A helical surface that mixes charged and nonpolar side chains poses two problems for a binder: it has to cover the nonpolar groups, and it has to offer partners to the polar groups that lose their water along the way. The site considered here, on a DUF2794 domain-containing protein from Alphaproteobacteria, is such a surface, and the binder is an antibody Fv. All structures are predicted, and every change in binding is a computational model's judgment of them, not a measurement.

The target sequence is MGVVPFPQRKDAQVGFDRAELARILDLYGRMVAAGHWRDYAIELGREAAVFSAFRRTAERPEIRVEKRPALRQRQGMWALVGEAGAVLKRGHDLGPVLAPVERRLMKLVEE

The starting design is VH: QVQLQESGPGLVKPSQTLSLTCSFSGFPLNHPLISLGWIRQPSGKGLEWLAYINVEDDKSYNPSLKSRLTISKDTSKNQVSLKITSVTAADTAVYFCARSFSNIVVYWGQGTLVTVSS VL: DIQMTQSTSSLSASVGDRVTITCRASQRITDMLAWYQQKPGKAVKLLIYYAYFLRSGVPSRFSGSGSGTDYTLTISSLQQEDFATYFCQQALSTPLTFGQGTKLEIK

Co-folded model of the target and the binder:
């Protein structure tokens, strides 16, 4: 029995579930408290959900957290994307994909 | 170099107030994600978090002891202090000063033993 | 409150062995977990934060894994200096809570 993995409805969107968004917003809040970010945006589309973090209002995002379910069976559905558009980390699980940002935060308190 | 040094009474009688001081150096206390506080290790038990305080004087306490705990800081002296009122033998432990970042303890002091005994 | 359980209180192993230490949370903690090393006479040392990330200066033979409620610390090739007690800690919410510890003894 075949399974069609993609919704056919016009209004179907990729989104973050409650746990995923909570994890991303926890990181975002810590980056704001550290003085690195001031604003965010969420974009939900047919192929991806994207969380963007900004150093200042009306700038390019410093980073994007992307969820692309179509890549789940390949390189993984999560990506962390840098300011210039380069993929900094990709994987199957959200937590490990956030590593570059988490390490940056930890360096603020390490000698 | 980050340094945390606990100072405590060694011995306290039951029903009295236990006072602890942590002297710290080697880092600025100007970051809201950094907390200083106290973790203890009672004999025969694991580690127990007690309290944190940050630069903005935000305080959090272990609710199982909250009515007996007071955490404070004196930034001019680079000190964080903890008081525990009405102590019993159950408060006998090694007390560690802790420097945390977002609830992760990055630096621990060496610990100071406090014994509650008649 | 979130309880952290380390079901094994002590392990014996030889230098060179691969050692795993487990930690279970009473509820999902979304990778908000740290591992610490405690040696007699020395300050407690942070090894791993947020389940996976090595603290700067920690040898690469240490690694963390797991998700949800079940987490593991692995030492890939045990060294003489790794004799210690190991604690996990959840960092998700107050009260912050620790596992009971696992004492690693070297044969």
């Amino acid at each position: 029995m075949g399974v069609v993995p993609f919704p056919q409805r016009k209004d179907a969107q990729v989104g973050f579930d409650r746990a995923e968004l909570a994890r991303i917003l926890d990181l975002y809040g810590r980056m704001v408290a550290a003085g690195h970010w001031r604003d965010y945006a969420i974009e939900l589309g047919r192929e991806a959900a994207v969380f963007s973090a900004f150093r200042r209002t009306a700038e390019r995002p410093e980073i994007r957290v992307e969820k692309r379910p179509a890549l789940r069976q390949r390189q993984g559905m999560w990506a962390l994307v840098g300011e210039a558009g380069a993929v900094l980390k990709r994987g199957h699980d959200l937590g490990p994909v956030l590593a570059p940002v988490e390490r940056r935060l930890m360096k603020l308190v390490e000698e | 170099q980050v340094q945390l040094q606990e100072s405590g009474p060694g011995l306290v009688k039951p029903s009295q107030t236990l006072s602890l001081t942590c002297s710290f150096s080697g880092f600025p206390l100007n970051h809201p994600l950094i907390s200083l506080g106290w973790i203890r290790q009672p004999s025969g038990k694991g580690l127990e978090w007690l309290a944190y305080i940050n630069v903005e004087d935000d305080k959090s306490y272990n609710p199982s002891l909250k009515s007996r705990l007071t955490i404070s800081k004196d930034t001019s002296k680079n000190q964080v202090s903890l008081k525990i009122t009405s102590v019993t033998a159950a408060d006998t432990a090694v007390y560690f000063c802790a420097r945390s970042f977002s609830n992760i303890v990055v630096y621990w002091g060496q610990g100071t033993l406090v014994t509650v005994s008649s | 409150d979130i309880q952290m359980t380390q079901s094994t209180s002590s392990l014996s192993a030889s230098v060179g062995d691969r050692v795993t230490i487990t930690c279970r949370a009473s509820q999902r903690i979304t990778d908000m977990l740290a591992w610490y090393q405690q040696k007699p006479g020395k300050a407690v040392k942070l090894l791993i934060y947020y389940a996976y990330f090595l603290r700067s200066g920690v040898p690469s033979r240490f690694s963390g894994s797991g998700s949800g409620t079940d987490y593991t610390l692995t030492i890939s090739s045990l060294q003489q200096e790794d004799f210690a007690t190991y604690f996990c800690q959840q960092a998700l919410s107050t009260p912050l809570t620790f596992g009971q510890g696992t004492k690693l003894e070297i044969k």

Binder residues carry H: for the heavy chain or L: for the light chain, and target residues have no prefix. Numbering runs sequentially along each chain and follows no antibody scheme. Each variant is made from and compared with the working design, the best so far.

The first variant combines H:R99S and L:Y50H. In CDR-H3, H:R99 hydrogen-bonds to the backbone of V109, while L:Y50 in CDR-L2 hydrogen-bonds to R30 and lies against E102. The variant is predicted to perform on par with the working design, which stays unchanged. The serine makes no lasting contact, and the histidine keeps only the packing against E102. Neither hydrogen bond seems indispensable here, although the two effects cannot be separated.

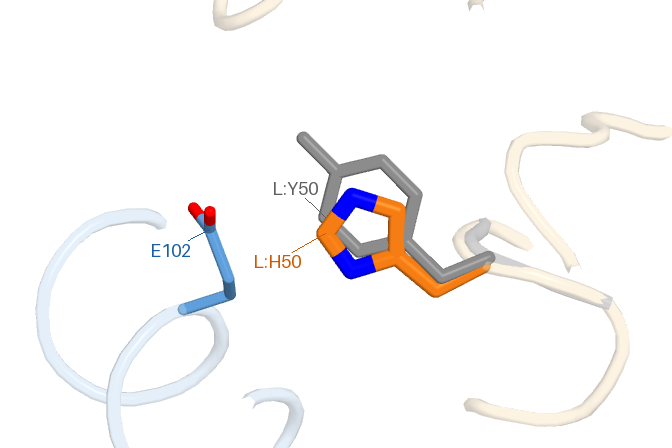
L:Y50H beside E102, with the old binder laid onto the new pose, the old side chain gray, the new one orange and target residues blue. Here and below, any dashes link polar atoms that lie close in one sampled model; the text counts only contacts that most of the models share.

L:F53S removes a CDR-L2 ring that rests on A99 and R103. Scoring suggests unchanged binding, and the mutation is not kept. The serine only grazes A99, E102 and R103, while neighboring L:Y52 gains contact with G95. Either the ring contributes little or that adjustment offsets its loss.

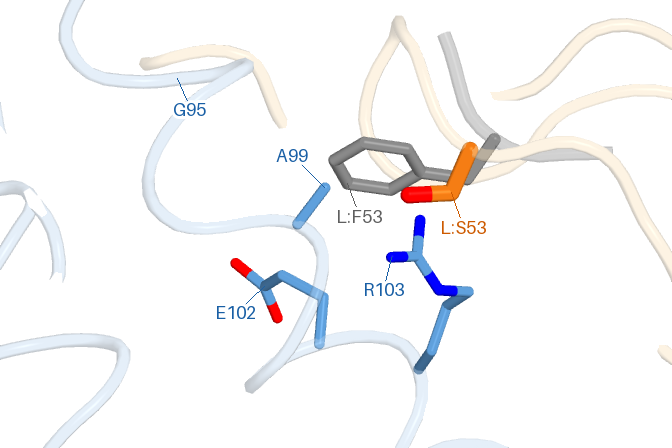
L:F53S with G95, A99, E102 and R103.

H:Y107T and L:Y50W together replace a CDR-H3 tyrosine that brushes E110 and the tyrosine that meets R30 and E102. This variant is modelled to engage the target less strongly than the working design and is set aside. It cannot be placed reliably, so its contacts are unknown. The indole may be too bulky, or H:Y107 may support its loop.

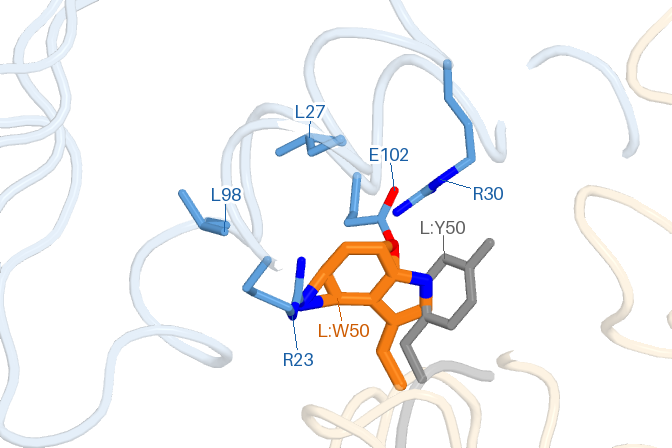
L:Y50W with R23, L27, R30, L98 and E102.

H:Y107M changes the same tyrosine near E110, this time alongside L:Y49V, at a framework position that lies against M106. The pair is predicted to perform worse and is dropped. Again no dependable pose emerges. Valine may cover M106 poorly, but this variant and the previous one both lack H:Y107, which could be their common problem.

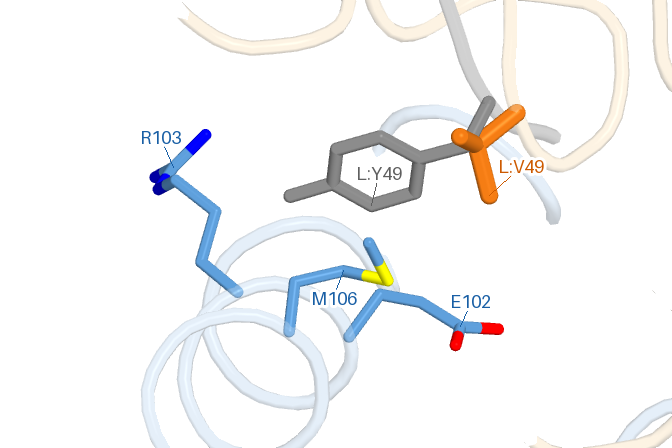
L:Y49V with E102, R103 and M106.

H:H31N alters a CDR-H1 histidine in light contact with A33, A34 and L108. Scoring suggests poorer binding, so the histidine stays. The new pose is uncertain, and such faint original contacts do not explain the loss.

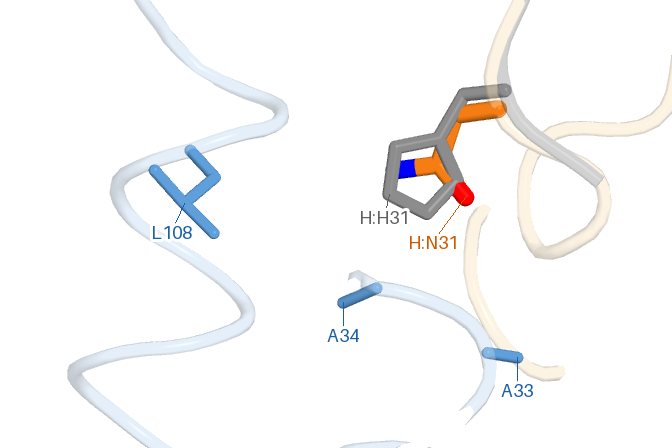
H:H31N with A33, A34 and L108.

In the same loop, H:L33V shortens a leucine that sits against R30 and A33. The variant is expected to engage the target less strongly and is not retained. No trustworthy pose is available, but valine, shorter and branched nearer the backbone, plausibly cannot reach the surface that leucine covers.

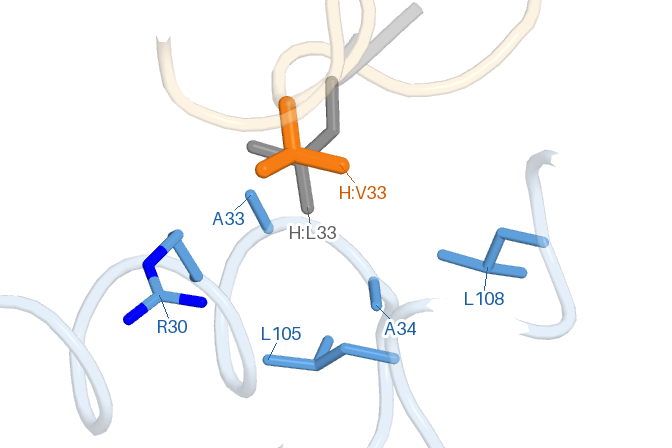
H:L33V with R30, A33, A34, L105 and L108.

The next variant pairs H:E56K, at a CDR-H2 position without steady target contact, with L:F53I, at the ring over A99 and R103. It is predicted to perform better, and both mutations enter the working design. The isoleucine packs against A99, E102 and R103, and L:Y52 gains contact with G95, as it does with L:F53S. The lysine finds no lasting partner. A branched aliphatic group may fit the methylene stems of E102 and R103 better than a flat ring, or the charge reversal may act at a distance; neither mutation can be credited alone.

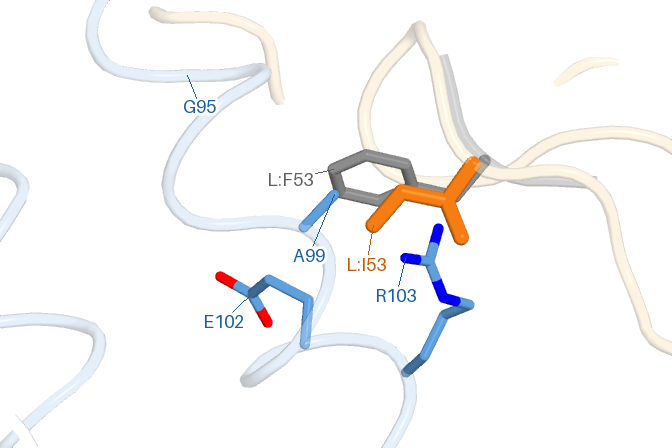
L:F53I with G95, A99, E102 and R103.

L:M32Y replaces a CDR-L1 methionine that now only skims D26. Scoring suggests better binding, and the mutation is carried forward. The tyrosine lies against R23 and D26 and hydrogen-bonds to D26. It probably suits this charged patch because its ring supplies a rigid packing surface while its hydroxyl gives the aspartate a partner.

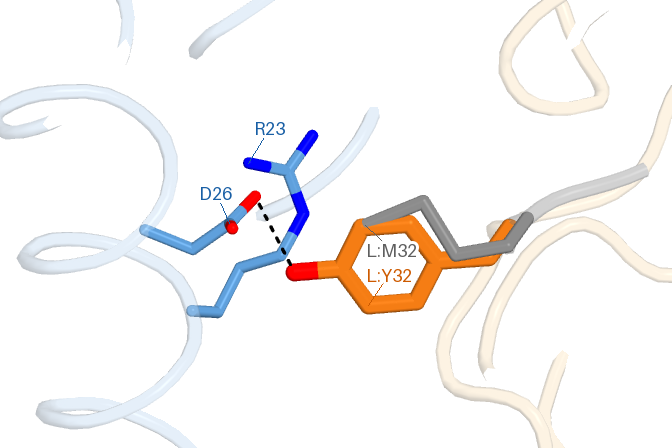
L:M32Y with R23 and D26.

H:F101Y adds a hydroxyl to the CDR-H3 ring that covers L105, M106 and V109. The variant is computed to engage the target more strongly and becomes the working design. The tyrosine keeps M106 and V109 but trades L105 for packing and a hydrogen bond with R30. Nearby, H:L33 gains contact with V109, and H:P32 leaves A33. The likely advantage is that one side chain now serves both the nonpolar patch and the arginine at its edge.

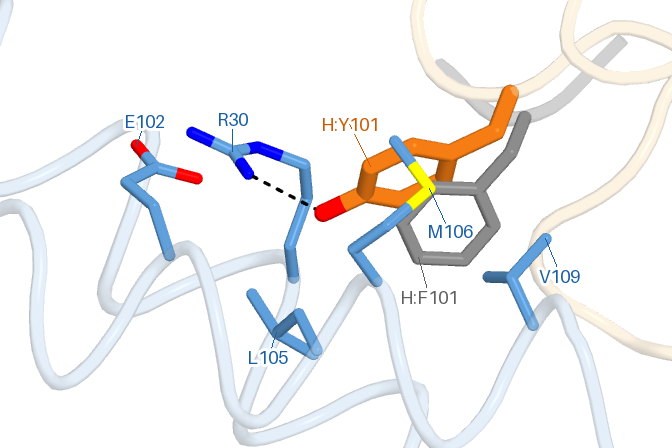
H:F101Y with R30, E102, L105, M106 and V109.

H:L33N puts an amide in place of the leucine, which now touches R30 and V109. The variant is predicted to perform worse, and the leucine remains. The asparagine scarcely reaches R30 and A33, and H:Y101 loses M106, although H:V106 gains V109 and H:Y107 hydrogen-bonds to the backbone of E110. Taken with H:L33V, this implies that the position needs both reach and nonpolar character.

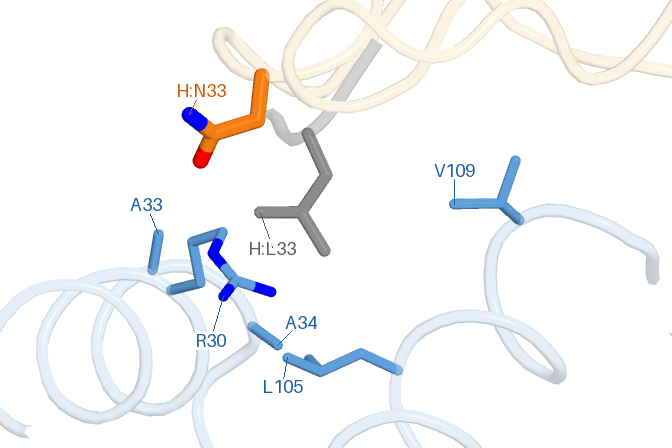
H:L33N with R30, A33, A34, L105 and V109.

L:Y52S trims a CDR-L2 tyrosine that leans on P96. Scoring suggests better binding, and the serine is kept. It hardly touches P96, and L:Y50 stops packing against R30, but L:D31 gains packing and a salt bridge with R23. The benefit therefore seems indirect: removing the ring may let the light chain settle toward R23.

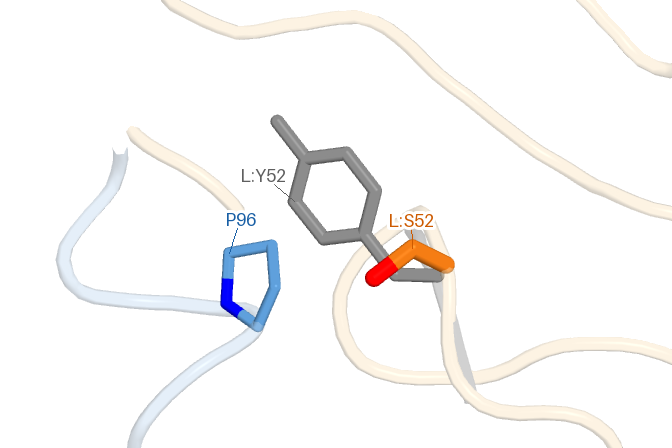
L:Y52S with P96.

H:V105P changes a CDR-H3 valine with no persistent target contact. The variant is modelled to engage the target about as strongly as the working design and is not adopted. The proline also lacks a steady contact, but H:H31 gains A34 and V109, and H:P32 regains A33. Meanwhile H:R99 loses its hydrogen bond to V109, and H:Y101 its packing against R30. These shifts may roughly cancel.

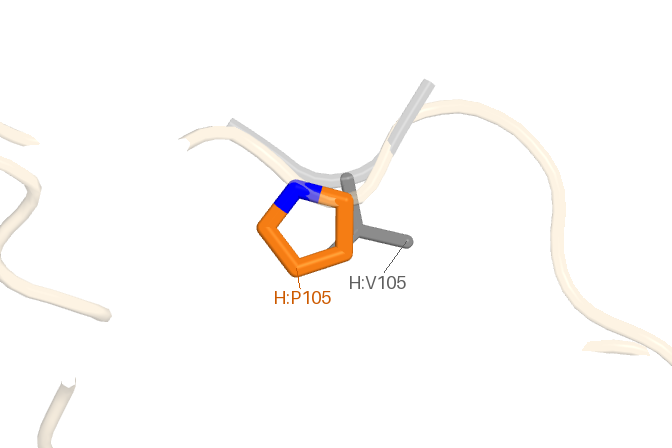
H:V105P, with no target residue close enough to be drawn.

H:Y101F removes the hydroxyl from the tyrosine that hydrogen-bonds to R30 and covers R30, M106 and V109. This reversion is predicted to perform worse, so the tyrosine stays. The phenylalanine returns to L105, M106 and V109, and L:D31 no longer packs against R23. New hydrogen bonds from H:S102 to R30 and from H:Y107 to the E110 backbone apparently fail to compensate, which supports a role for the tyrosine's own link to R30.

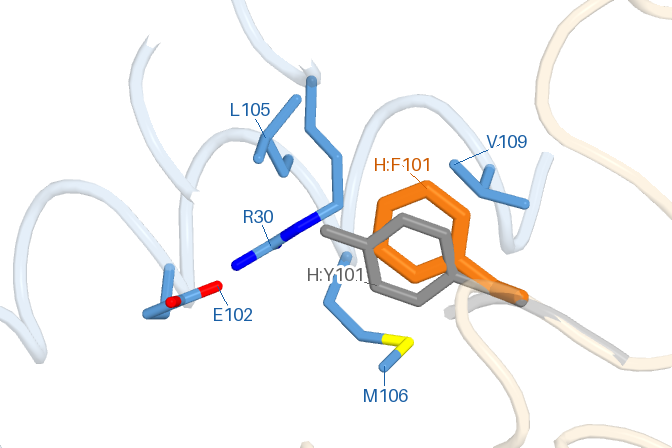
H:Y101F with R30, E102, L105, M106 and V109.

L:S56H enlarges a CDR-L2 serine that just reaches E110. Scoring suggests unchanged binding, and the serine is retained. The histidine makes no steady contact, as might be expected at a peripheral position.

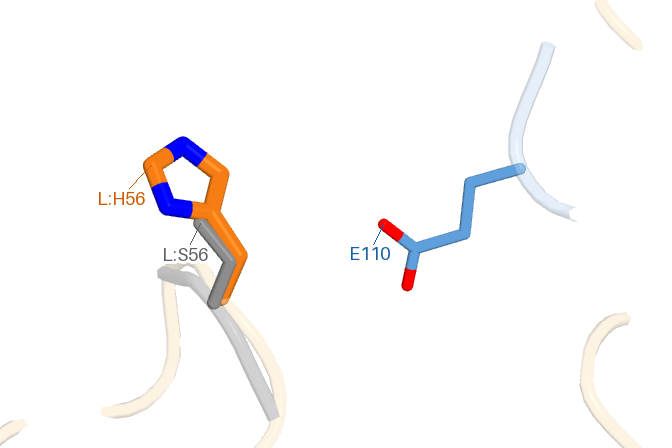
L:S56H with E110.

L:Y50H is now made alone, at a tyrosine that lies against R23 and E102 and hydrogen-bonds to R30. The variant is expected to engage the target about as strongly as the working design, which stands. The histidine keeps the E102 packing and hydrogen-bonds to R23 and E102, so one set of polar partners seems to substitute for another.

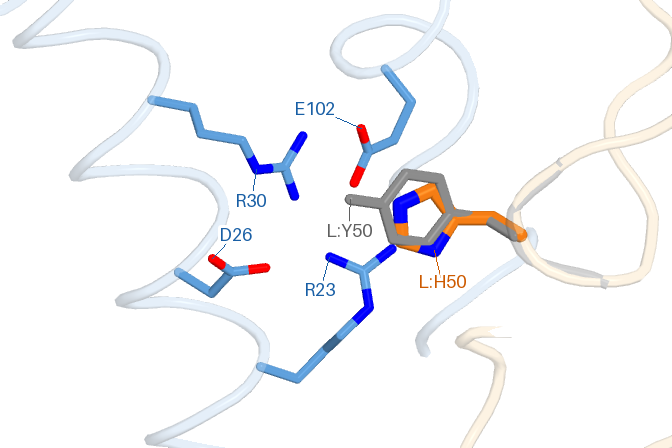
L:Y50H with R23, D26, R30 and E102.

L:D31R reverses the charge of the CDR-L1 aspartate that packs against R23 and forms a salt bridge with it. The variant is predicted to perform worse and is set aside. The arginine lies against P96 instead, L:Y50 shifts its packing from R23 to R30, and H:H31 gains V109. The probable cost is the lost ion pair, perhaps compounded by repulsion from R23.

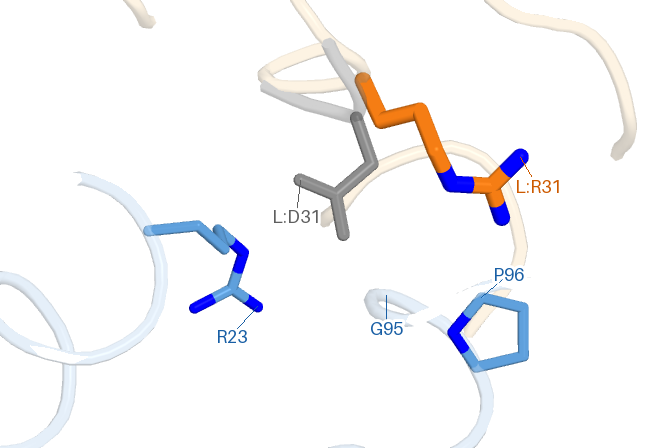
L:D31R with R23, G95 and P96.

The best design overall carries H:E56K, H:F101Y, L:M32Y, L:Y52S and L:F53I. Its predicted binding is far better than that of the starting design, and its interface is modelled with confidence.

Its sequence is VH: QVQLQESGPGLVKPSQTLSLTCSFSGFPLNHPLISLGWIRQPSGKGLEWLAYINVKDDKSYNPSLKSRLTISKDTSKNQVSLKITSVTAADTAVYFCARSYSNIVVYWGQGTLVTVSS VL: DIQMTQSTSSLSASVGDRVTITCRASQRITDYLAWYQQKPGKAVKLLIYYASILRSGVPSRFSGSGSGTDYTLTISSLQQEDFATYFCQQALSTPLTFGQGTKLEIK

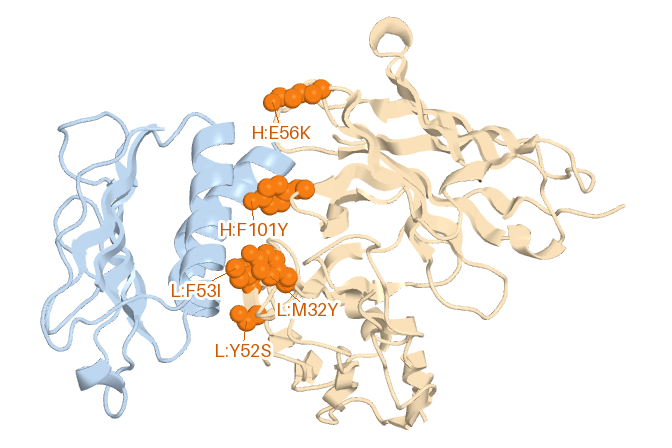
The whole final complex, with the target pale blue, the binder pale orange and the side chains that differ from the start as orange spheres.

Against this target, the predictions favor nonpolar cover for M106 and V109, bordered by partners for the charged residues. H:L33, H:I34, H:Y101, H:V106 and L:Y49 provide that cover, with leucine preferred at H:33 and tyrosine at H:101, both also reaching R30. The R23 and D26 patch favors an acidic side chain at L:31 and a hydrogen-bonding ring at L:32, while L:R55 pairs with E110 in a salt bridge that no variant tests. A small residue is preferred at L:52, and L:50 accepts tyrosine or histidine. Isoleucine at L:53 is supported only together with lysine at H:56.

The predictions disfavor a shorter or polar residue at H:33, asparagine at H:31, loss of the hydroxyl at H:101 and a positive charge at L:31. Replacing H:Y107 together with either L:Y50W or L:Y49V is also unfavorable, although the responsible mutation remains unresolved.